# Fitting a minibinder to an Aquirufa protein

How can a small protein cover greasy side chains while accommodating the charges beside them? This site on the gliding motility-associated C-terminal domain-containing protein from Aquirufa poses that problem, mixing aromatic rings and methionine with arginines and other polar groups.

Target sequence: MFLTNTLLISRLTYPSLTRVKSFLLLVFLLGTYVSSWAQCPVWVATEKKVVVFSPNRLIGEPYPNPIPIPVNGAQNADIKWTWTLAGTNRGQEIGVTDSTRLNTTFDIQKIIQSHQDLEGTSFTLTYFITGVGKDATTGQPCQSFATIDVVVLVKIHPYNAITPNSDDTNDEWFIDYLYNYPDANIVIFDRWGQPVFESTGYQYEEKPFKGKFNGKDLPSGTYMYRITPSEEYGTIYGNLTIVR

Starting binder: MKEYEITNPKKYFDDLNFERMTMIALYDLDEDGVDISNIKAEKAEPDKDDPNKLLLFLKDQKTDQKYKITFKKQQ

Predicted complex (target, then binder):
Amino acid sequence: MFLTNTLLISRLTYPSLTRVKSFLLLVFLLGTYVSSWAQCPVWVATEKKVVVFSPNRLIGEPYPNPIPIPVNGAQNADIKWTWTLAGTNRGQEIGVTDSTRLNTTFDIQKIIQSHQDLEGTSFTLTYFITGVGKDATTGQPCQSFATIDVVVLVKIHPYNAITPNSDDTNDEWFIDYLYNYPDANIVIFDRWGQPVFESTGYQYEEKPFKGKFNGKDLPSGTYMYRITPSEEYGTIYGNLTIVR
Amino acid sequence: MKEYEITNPKKYFDDLNFERMTMIALYDLDEDGVDISNIKAEKAEPDKDDPNKLLLFLKDQKTDQKYKITFKKQQ
């Protein structure tokens, strides 16, 4: 946080016409002095969050890693930058490739390797980026900081078929990793766009889709699903086949 | 731009909205073997000349392929 001793003189803007030039010069000079006194060359700004997809062992798809952390800030070489992760002690792994650079990357492998209990889960890491420098005029220490959340999402895997024939297998529609998203929105449509099932992530555990609508069996065939696990995840579509 | 036409029974056509048109279009594209994983609907509008037709425009966000789906009311 910079400490600025700024005199705000905006309310002194409308004197008489005969003294406008002298007053405007004085206000300009005061504004110049205030800017000089308060000028810290350190500044940083971030997006509120960045979304990252974690690797899922069941999917096996390539993922981007490490990824750039979206941050903008002063590029002066004299600024000392430090990245820290909320809830961690000094020296602990924080998943940033270089914690001393403003422009750095997030490496999810480092996080998972140091916290294996997070594998297969969605979580949020709150980072602080602090820059420390000196006021260009006074030489006094000054700093700026920003916060960014790294939202780590696990890809869900909706299965594409069910066999609700009481054969003890695939009678329920399985959606792997859905437990990460209790507020997920889940809808199944028939070929004519009619909704035939609707649920949320936490309701789905108790009442999964079993190929029924209004207590009656749905016909065999292909249906379309729409799942929105969270706002950050977005929406996915796919097909679901009922085989009887 | 690839164009498709879907004939709809009267009872389903009268209940069409943007979401239902999108889901029907994705169903038909999926059956045609199209990879729908990056397709997004952009807009829907009535046909200027035929009140028994609705138009849906979609775009594959990965390939930039565009689709026009005409929903036609079955008599």

The binder has 75 residues, so all higher numbers belong to the target. Its second helix lies across target strands bearing F189, M224 and Y237, while P9 and Y12 meet a target loop at W192. All structures and outcomes here are computed, not measured. Each design is made from, and compared with, the baseline, meaning the best design so far.

## 1. Position 26

L26, in helix 2, rests against Y237. Does the binder attach better after L to F at position 26?

Prediction: Yes, it is expected to attach better, and F26 joins the baseline. Phenylalanine also meets Y237, perhaps offering that ring a broader surface.

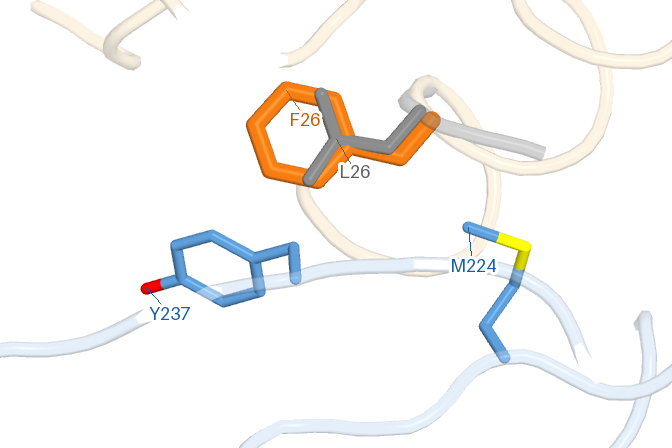
L to F at position 26 near M224 and Y237, with the old side chain gray, the new one orange and target residues blue. The close-ups each come from a single predicted structure, whose polar contacts are dashed; some don't hold up in repeat predictions, and the text doesn't count them.

## 2. Position 15

D15, in helix 1, makes no lasting target contact. What's the likely effect of D to K at position 15?

Prediction: Likely no real change in binding, so D15 stays. Lysine finds no partner either, which may explain why reversing the charge matters little.

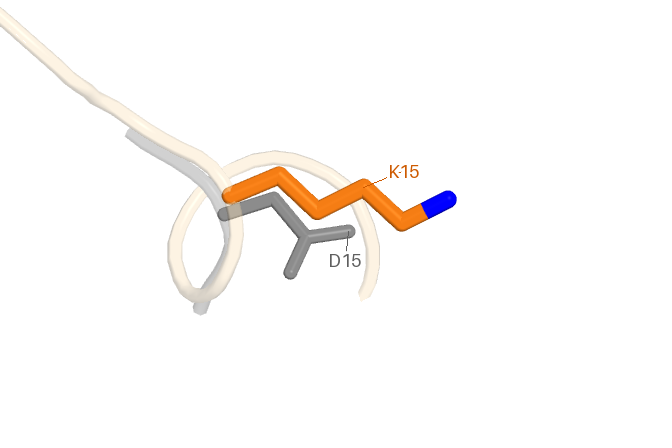
D to K at position 15, with no target residue close enough to draw.

## 3. Position 31

E31, in helix 2, has no consistent target partner. What does E to Q at position 31 mean for target engagement?

Prediction: Probably stronger engagement, and Q31 is carried forward. Glutamine only grazes T222, so contacts hardly explain the gain, though removing a negative charge may help.

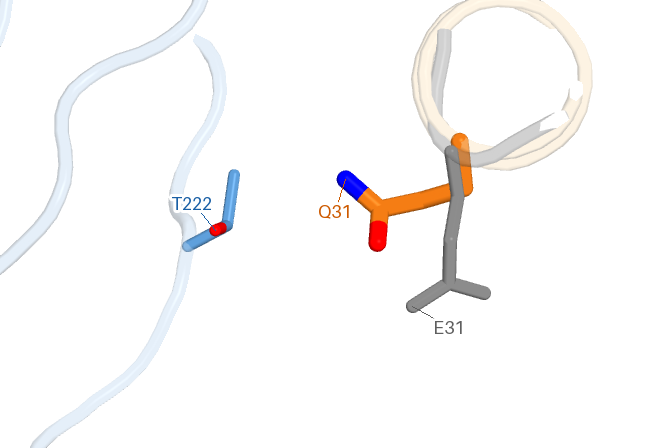
E to Q at position 31 near target T222.

## 4. Position 27

Y27, in helix 2, lies against R191, T222 and M224. How does binding compare with the baseline after Y to E at position 27?

Prediction: Modelled binding is far weaker, and Y27 stays. No reliable bound arrangement emerges. Glutamate presumably cannot replace the ring's broad packing, even with an arginine nearby.

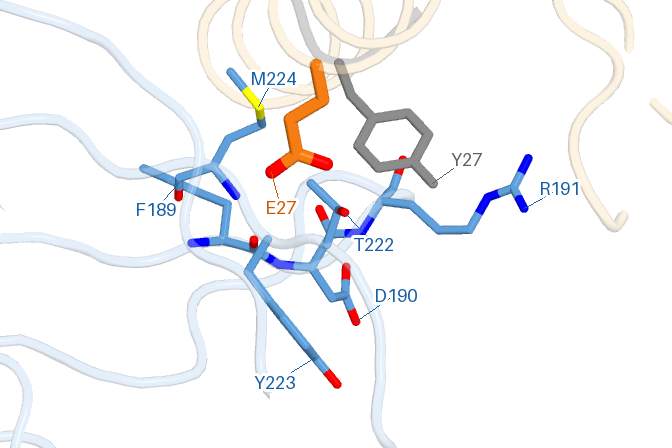
Y to E at position 27, overlaid on the baseline pose near R191, T222 and M224.

## 5. Position 23

M23, in helix 2, nestles among F189, M224 and Y237. Does the binder attach better after M to K at position 23?

Prediction: No, it is expected to attach far less well, so M23 stays. Its placement becomes uncertain, plausibly because burying lysine's charge among hydrophobic side chains is costly.

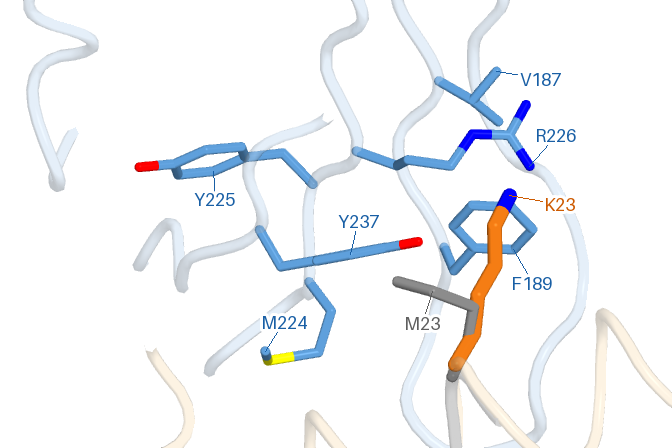
M to K at position 23, overlaid on the baseline pose near F189, M224 and Y237.

## 6. Positions 23, 26, 27 and 30

M23, F26 and Y27 cover the patch around M224 and Y237, and D30 hydrogen-bonds to N239. What's the likely effect of M to I at position 23, F to V at 26, Y to Q at 27 and D to L at 30?

Prediction: Likely a large loss in binding, leaving the baseline unchanged. The new contacts are uncertain, but reduced packing and a lost hydrogen bond could both contribute.

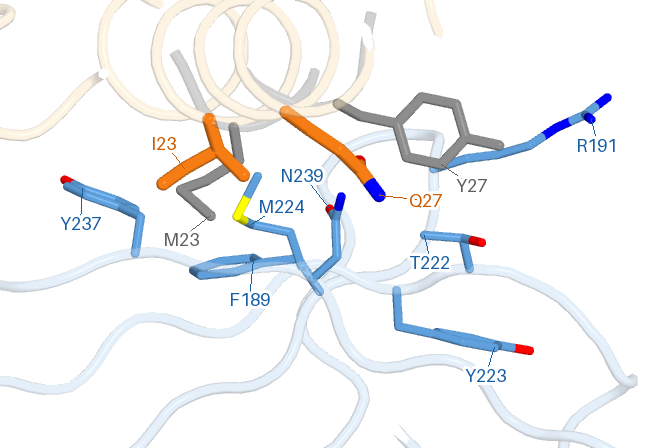
M to I at position 23 and Y to Q at 27, near F189, R191 and M224.

## 7. Positions 7, 9, 12 and 24

P9, Y12 and I24 surround W192, which T7 brushes from strand 1. How does engagement respond to T to F at position 7, P to I at 9, Y to M at 12 and I to Q at 24?

Prediction: Probably much weaker engagement, and nothing is kept. No dependable complex emerges. Together, these replacements may dismantle the tryptophan's nonpolar cradle.

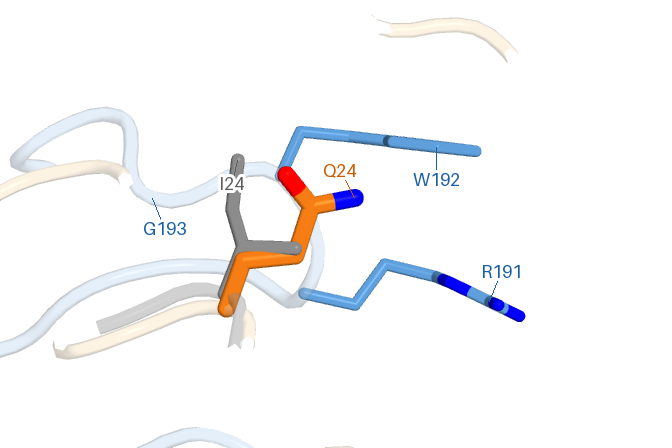
I to Q at position 24 near R191, W192 and G193.

## 8. Positions 9, 19, 20 and 26

P9 touches W192, E19 forms a salt bridge with R226, R20 hydrogen-bonds to Q194, and F26 meets Y237. How does binding compare after P to S at position 9, E to D at 19, R to S at 20 and F to P at 26?

Prediction: Computed binding is far weaker, and the baseline stands. The docking is unresolved. Shorter side chains may miss their partners, and proline may distort helix 2.

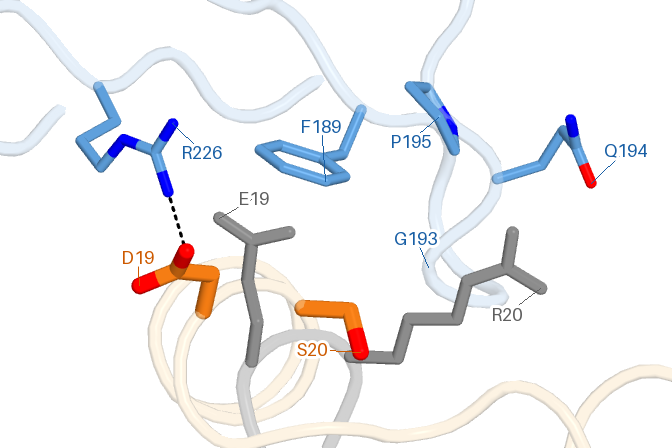
E to D at position 19 and R to S at 20, near F189, Q194 and R226.

## 9. Positions 12, 19, 27 and 36

Y12 meets W192 and Q194, E19 meets F189 and R226, Y27 covers R191, T222 and M224, and loop residue I36 skims M224 and Y237. Does attachment improve with Y to I at position 12, E to D at 19, Y to L at 27 and I to V at 36?

Prediction: No, modelled attachment is far poorer, and nothing carries forward. L27 keeps tyrosine's partners, and R20 gains a hydrogen bond to the W192 backbone. However, I12 retains only W192, V36 skims only Y237, and D19 loses steady contact. Aspartate may be too short to reach R226, though its effect is not isolated.

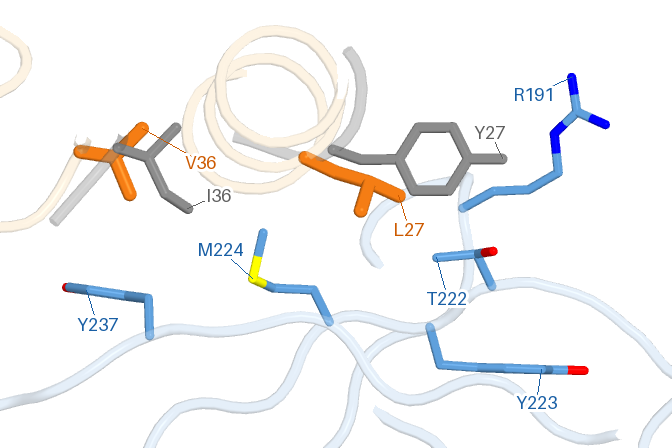
Y to L at position 27 and I to V at 36, near R191, M224 and Y237.

## 10. Positions 12, 23, 27 and 30

Y12 touches W192, M23 and Y27 share M224, and D30 bonds to N239. What's the likely effect of Y to T at position 12, M to Y at 23, Y to D at 27 and D to L at 30?

Prediction: Likely a large loss in binding, so the baseline holds. No trustworthy placement emerges. An acid at 27 echoes design 4, and tyrosine may crowd position 23.

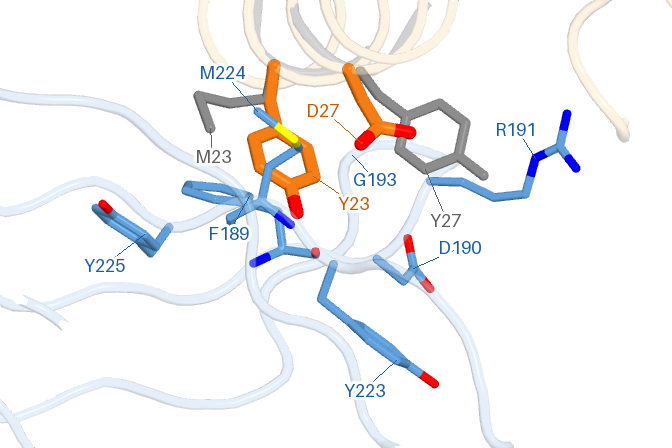
M to Y at position 23 and Y to D at 27, overlaid on the baseline pose near F189, R191 and M224.

## 11. Positions 12, 19, 23 and 27

Y12 meets W192, E19 pairs with R226, and M23 and Y27 lean on M224. What happens to engagement with Y to M at position 12, E to D at 19, M to K at 23 and Y to L at 27?

Prediction: Probably much weaker engagement, and the design is set aside. Its contacts are unresolved. K23, damaging alone, could be enough to explain this.

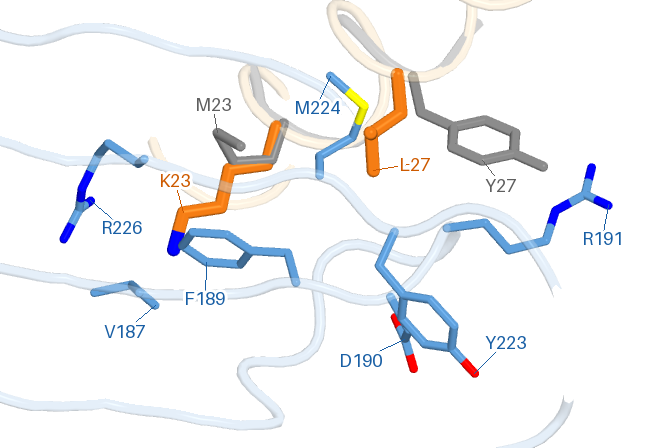
M to K at position 23 and Y to L at 27, overlaid on the baseline pose near F189, R191 and M224.

## 12. Positions 7, 19, 23 and 36

T7 and I36 touch the target lightly, while E19 and M23 press against F189. How does binding compare after T to I at position 7, E to R at 19, M to F at 23 and I to Q at 36?

Prediction: Expected binding is far weaker, and the baseline remains. The binder has no clear placement. R19 may repel R226, and a rigid ring may fit worse than flexible methionine.

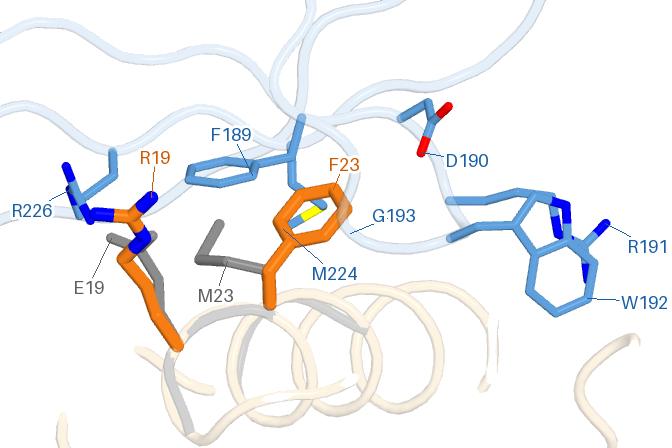
M to F at position 23 and E to R at 19, overlaid on the baseline pose near F189, M224 and R226.

## 13. Positions 19, 20, 23 and 30

Along helix 2, E19, R20, M23 and D30 meet R226, Q194, F189 and N239, respectively. Does the binder attach better with E to K at position 19, R to V at 20, M to F at 23 and D to T at 30?

Prediction: No, computed attachment is much poorer, and none is retained. The geometry is uncertain, but disrupted polar pairings along the helix are a plausible cause.

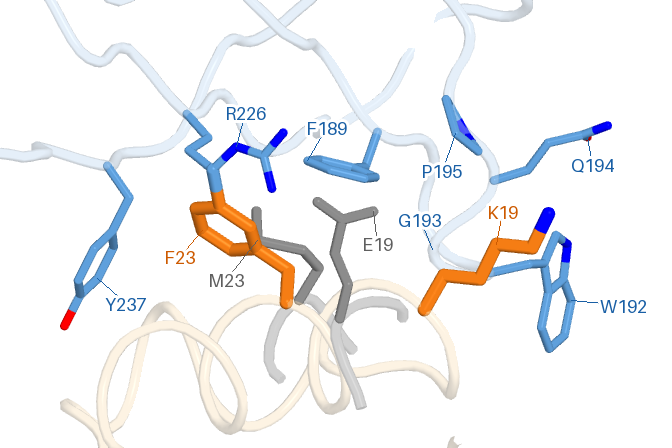
M to F at position 23 and E to K at 19, near F189, R226 and Y237.

## 14. Positions 12, 19, 20 and 26

Y12 and R20 contact Q194, E19 pairs with R226, and F26 meets Y237. What's the likely effect of Y to G at position 12, E to D at 19, R to W at 20 and F to W at 26?

Prediction: Likely a large loss in binding, with the baseline unchanged. No convincing complex appears. Glycine may loosen helix 1, and the tryptophans may crowd the interface.

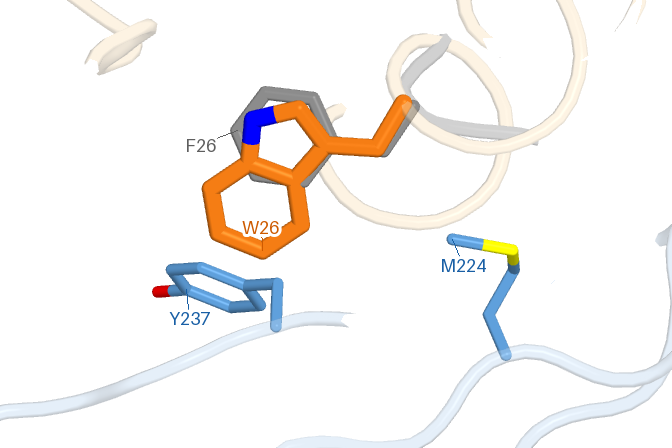
F to W at position 26, overlaid on the baseline pose near M224 and Y237.

## 15. Position 15

D15 still lacks a steady partner in a baseline that now includes Q31. What does D to K at position 15 mean for engagement here?

Prediction: Probably no change in engagement, so D15 stays. As in design 2, lysine makes no lasting contact.

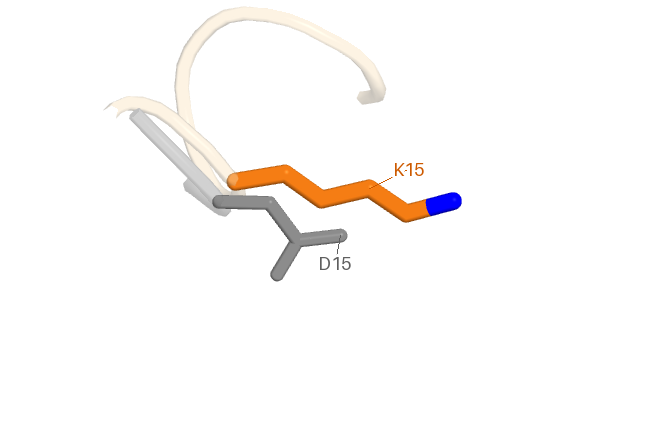
D to K at position 15, with no target residue in drawing range.

## 16. Position 64

D64, in strand 4, has no regular target contact. How does binding compare after D to G at position 64?

Prediction: It is expected to bind much as the baseline does, and D64 stays. Glycine also lacks target contacts, and the fold apparently tolerates its flexibility.

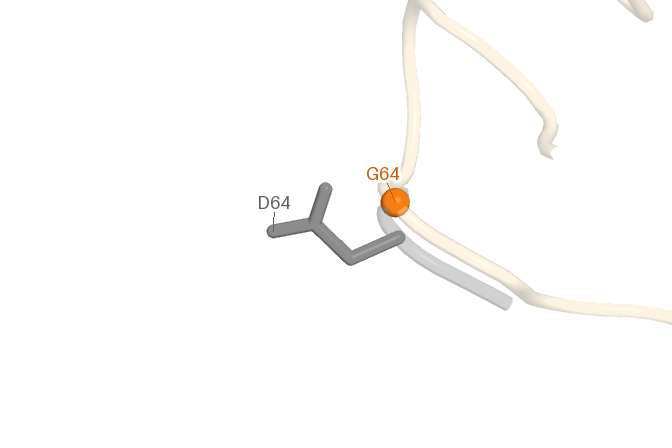
D to G at position 64, with no target residue near enough to show.

## 17. Positions 9, 19, 26 and 31

P9 meets W192, E19 pairs with R226, F26 rests on Y237, and Q31 grazes T222. Does attachment improve with P to E at position 9, E to V at 19, F to L at 26 and Q to I at 31?

Prediction: No, modelled attachment is far poorer, so the baseline stands. The contacts cannot be read reliably. Valine cannot form a salt bridge and L26 reverses design 1, so both may contribute.

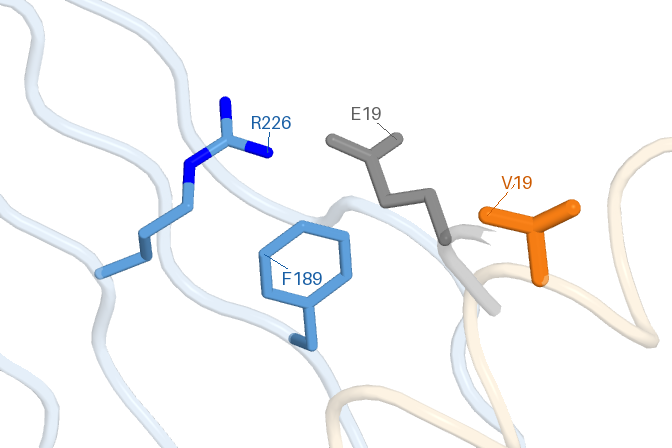
E to V at position 19, overlaid on the baseline pose near F189 and R226.

## 18. Positions 8, 12, 15 and 71

N8, in strand 1, brushes W192, and Y12 meets W192 and Q194. D15 and strand 4's F71 lack steady target partners. What's the likely effect of N to V at position 8, Y to H at 12, D to K at 15 and F to Y at 71?

Prediction: Likely a gain in binding, and all four enter the baseline. V8 and H12 lie against W192, although H12 gives up Q194. K15 and Y71 make no lasting contact. Elsewhere, R20 now packs against Q194, I24 trades G193 for R191, and D28 gains a salt bridge with R191. A snugger fit around this target loop may explain the gain, but no single replacement can be credited.

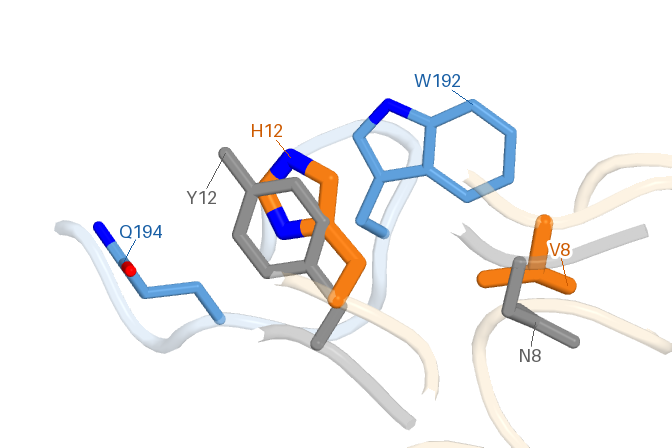
Y to H at position 12 and N to V at 8, near W192 and Q194.

## What this target wants

Design 18 is the best overall, with far better predicted binding than the start. It carries V8, H12, K15, F26, Q31 and Y71.

Final binder: MKEYEITVPKKHFDKLNFERMTMIAFYDLDQDGVDISNIKAEKAEPDKDDPNKLLLFLKDQKTDQKYKITYKKQQ

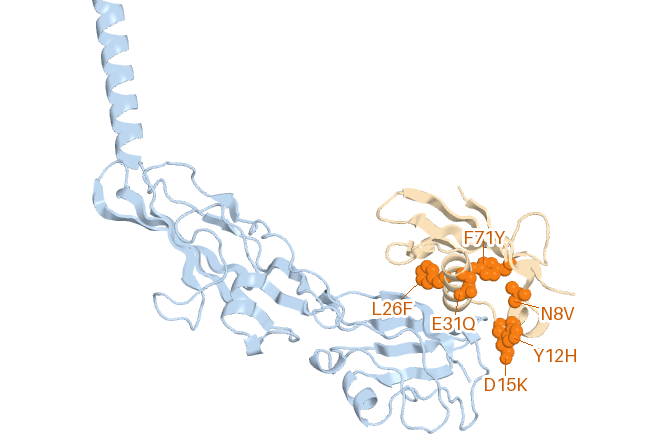
The final complex, with the target pale blue, the binder pale orange and side chains that differ from the start as orange spheres.

The predictions favor a hydrophobic face on helix 2: flexible M23 among F189, M224 and Y237, aromatic F26 against Y237, and Y27 across R191, T222 and M224. They also favor enclosing W192 with nonpolar or ring-shaped side chains, here V8, P9, H12 and I24.

Around that core, the favored design pairs acidic E19 with R226, D28 with R191 and D30 with N239, and lays R20 along G193 and Q194, though none of these is tested alone. Neutral glutamine is preferred to glutamate at 31, while the single replacements at 15 and 64 make little difference.

The clearest things to avoid are lysine at 23 and glutamate at 27. Shortening E19 or removing its negative charge also looks risky, although that evidence comes only from combined replacements.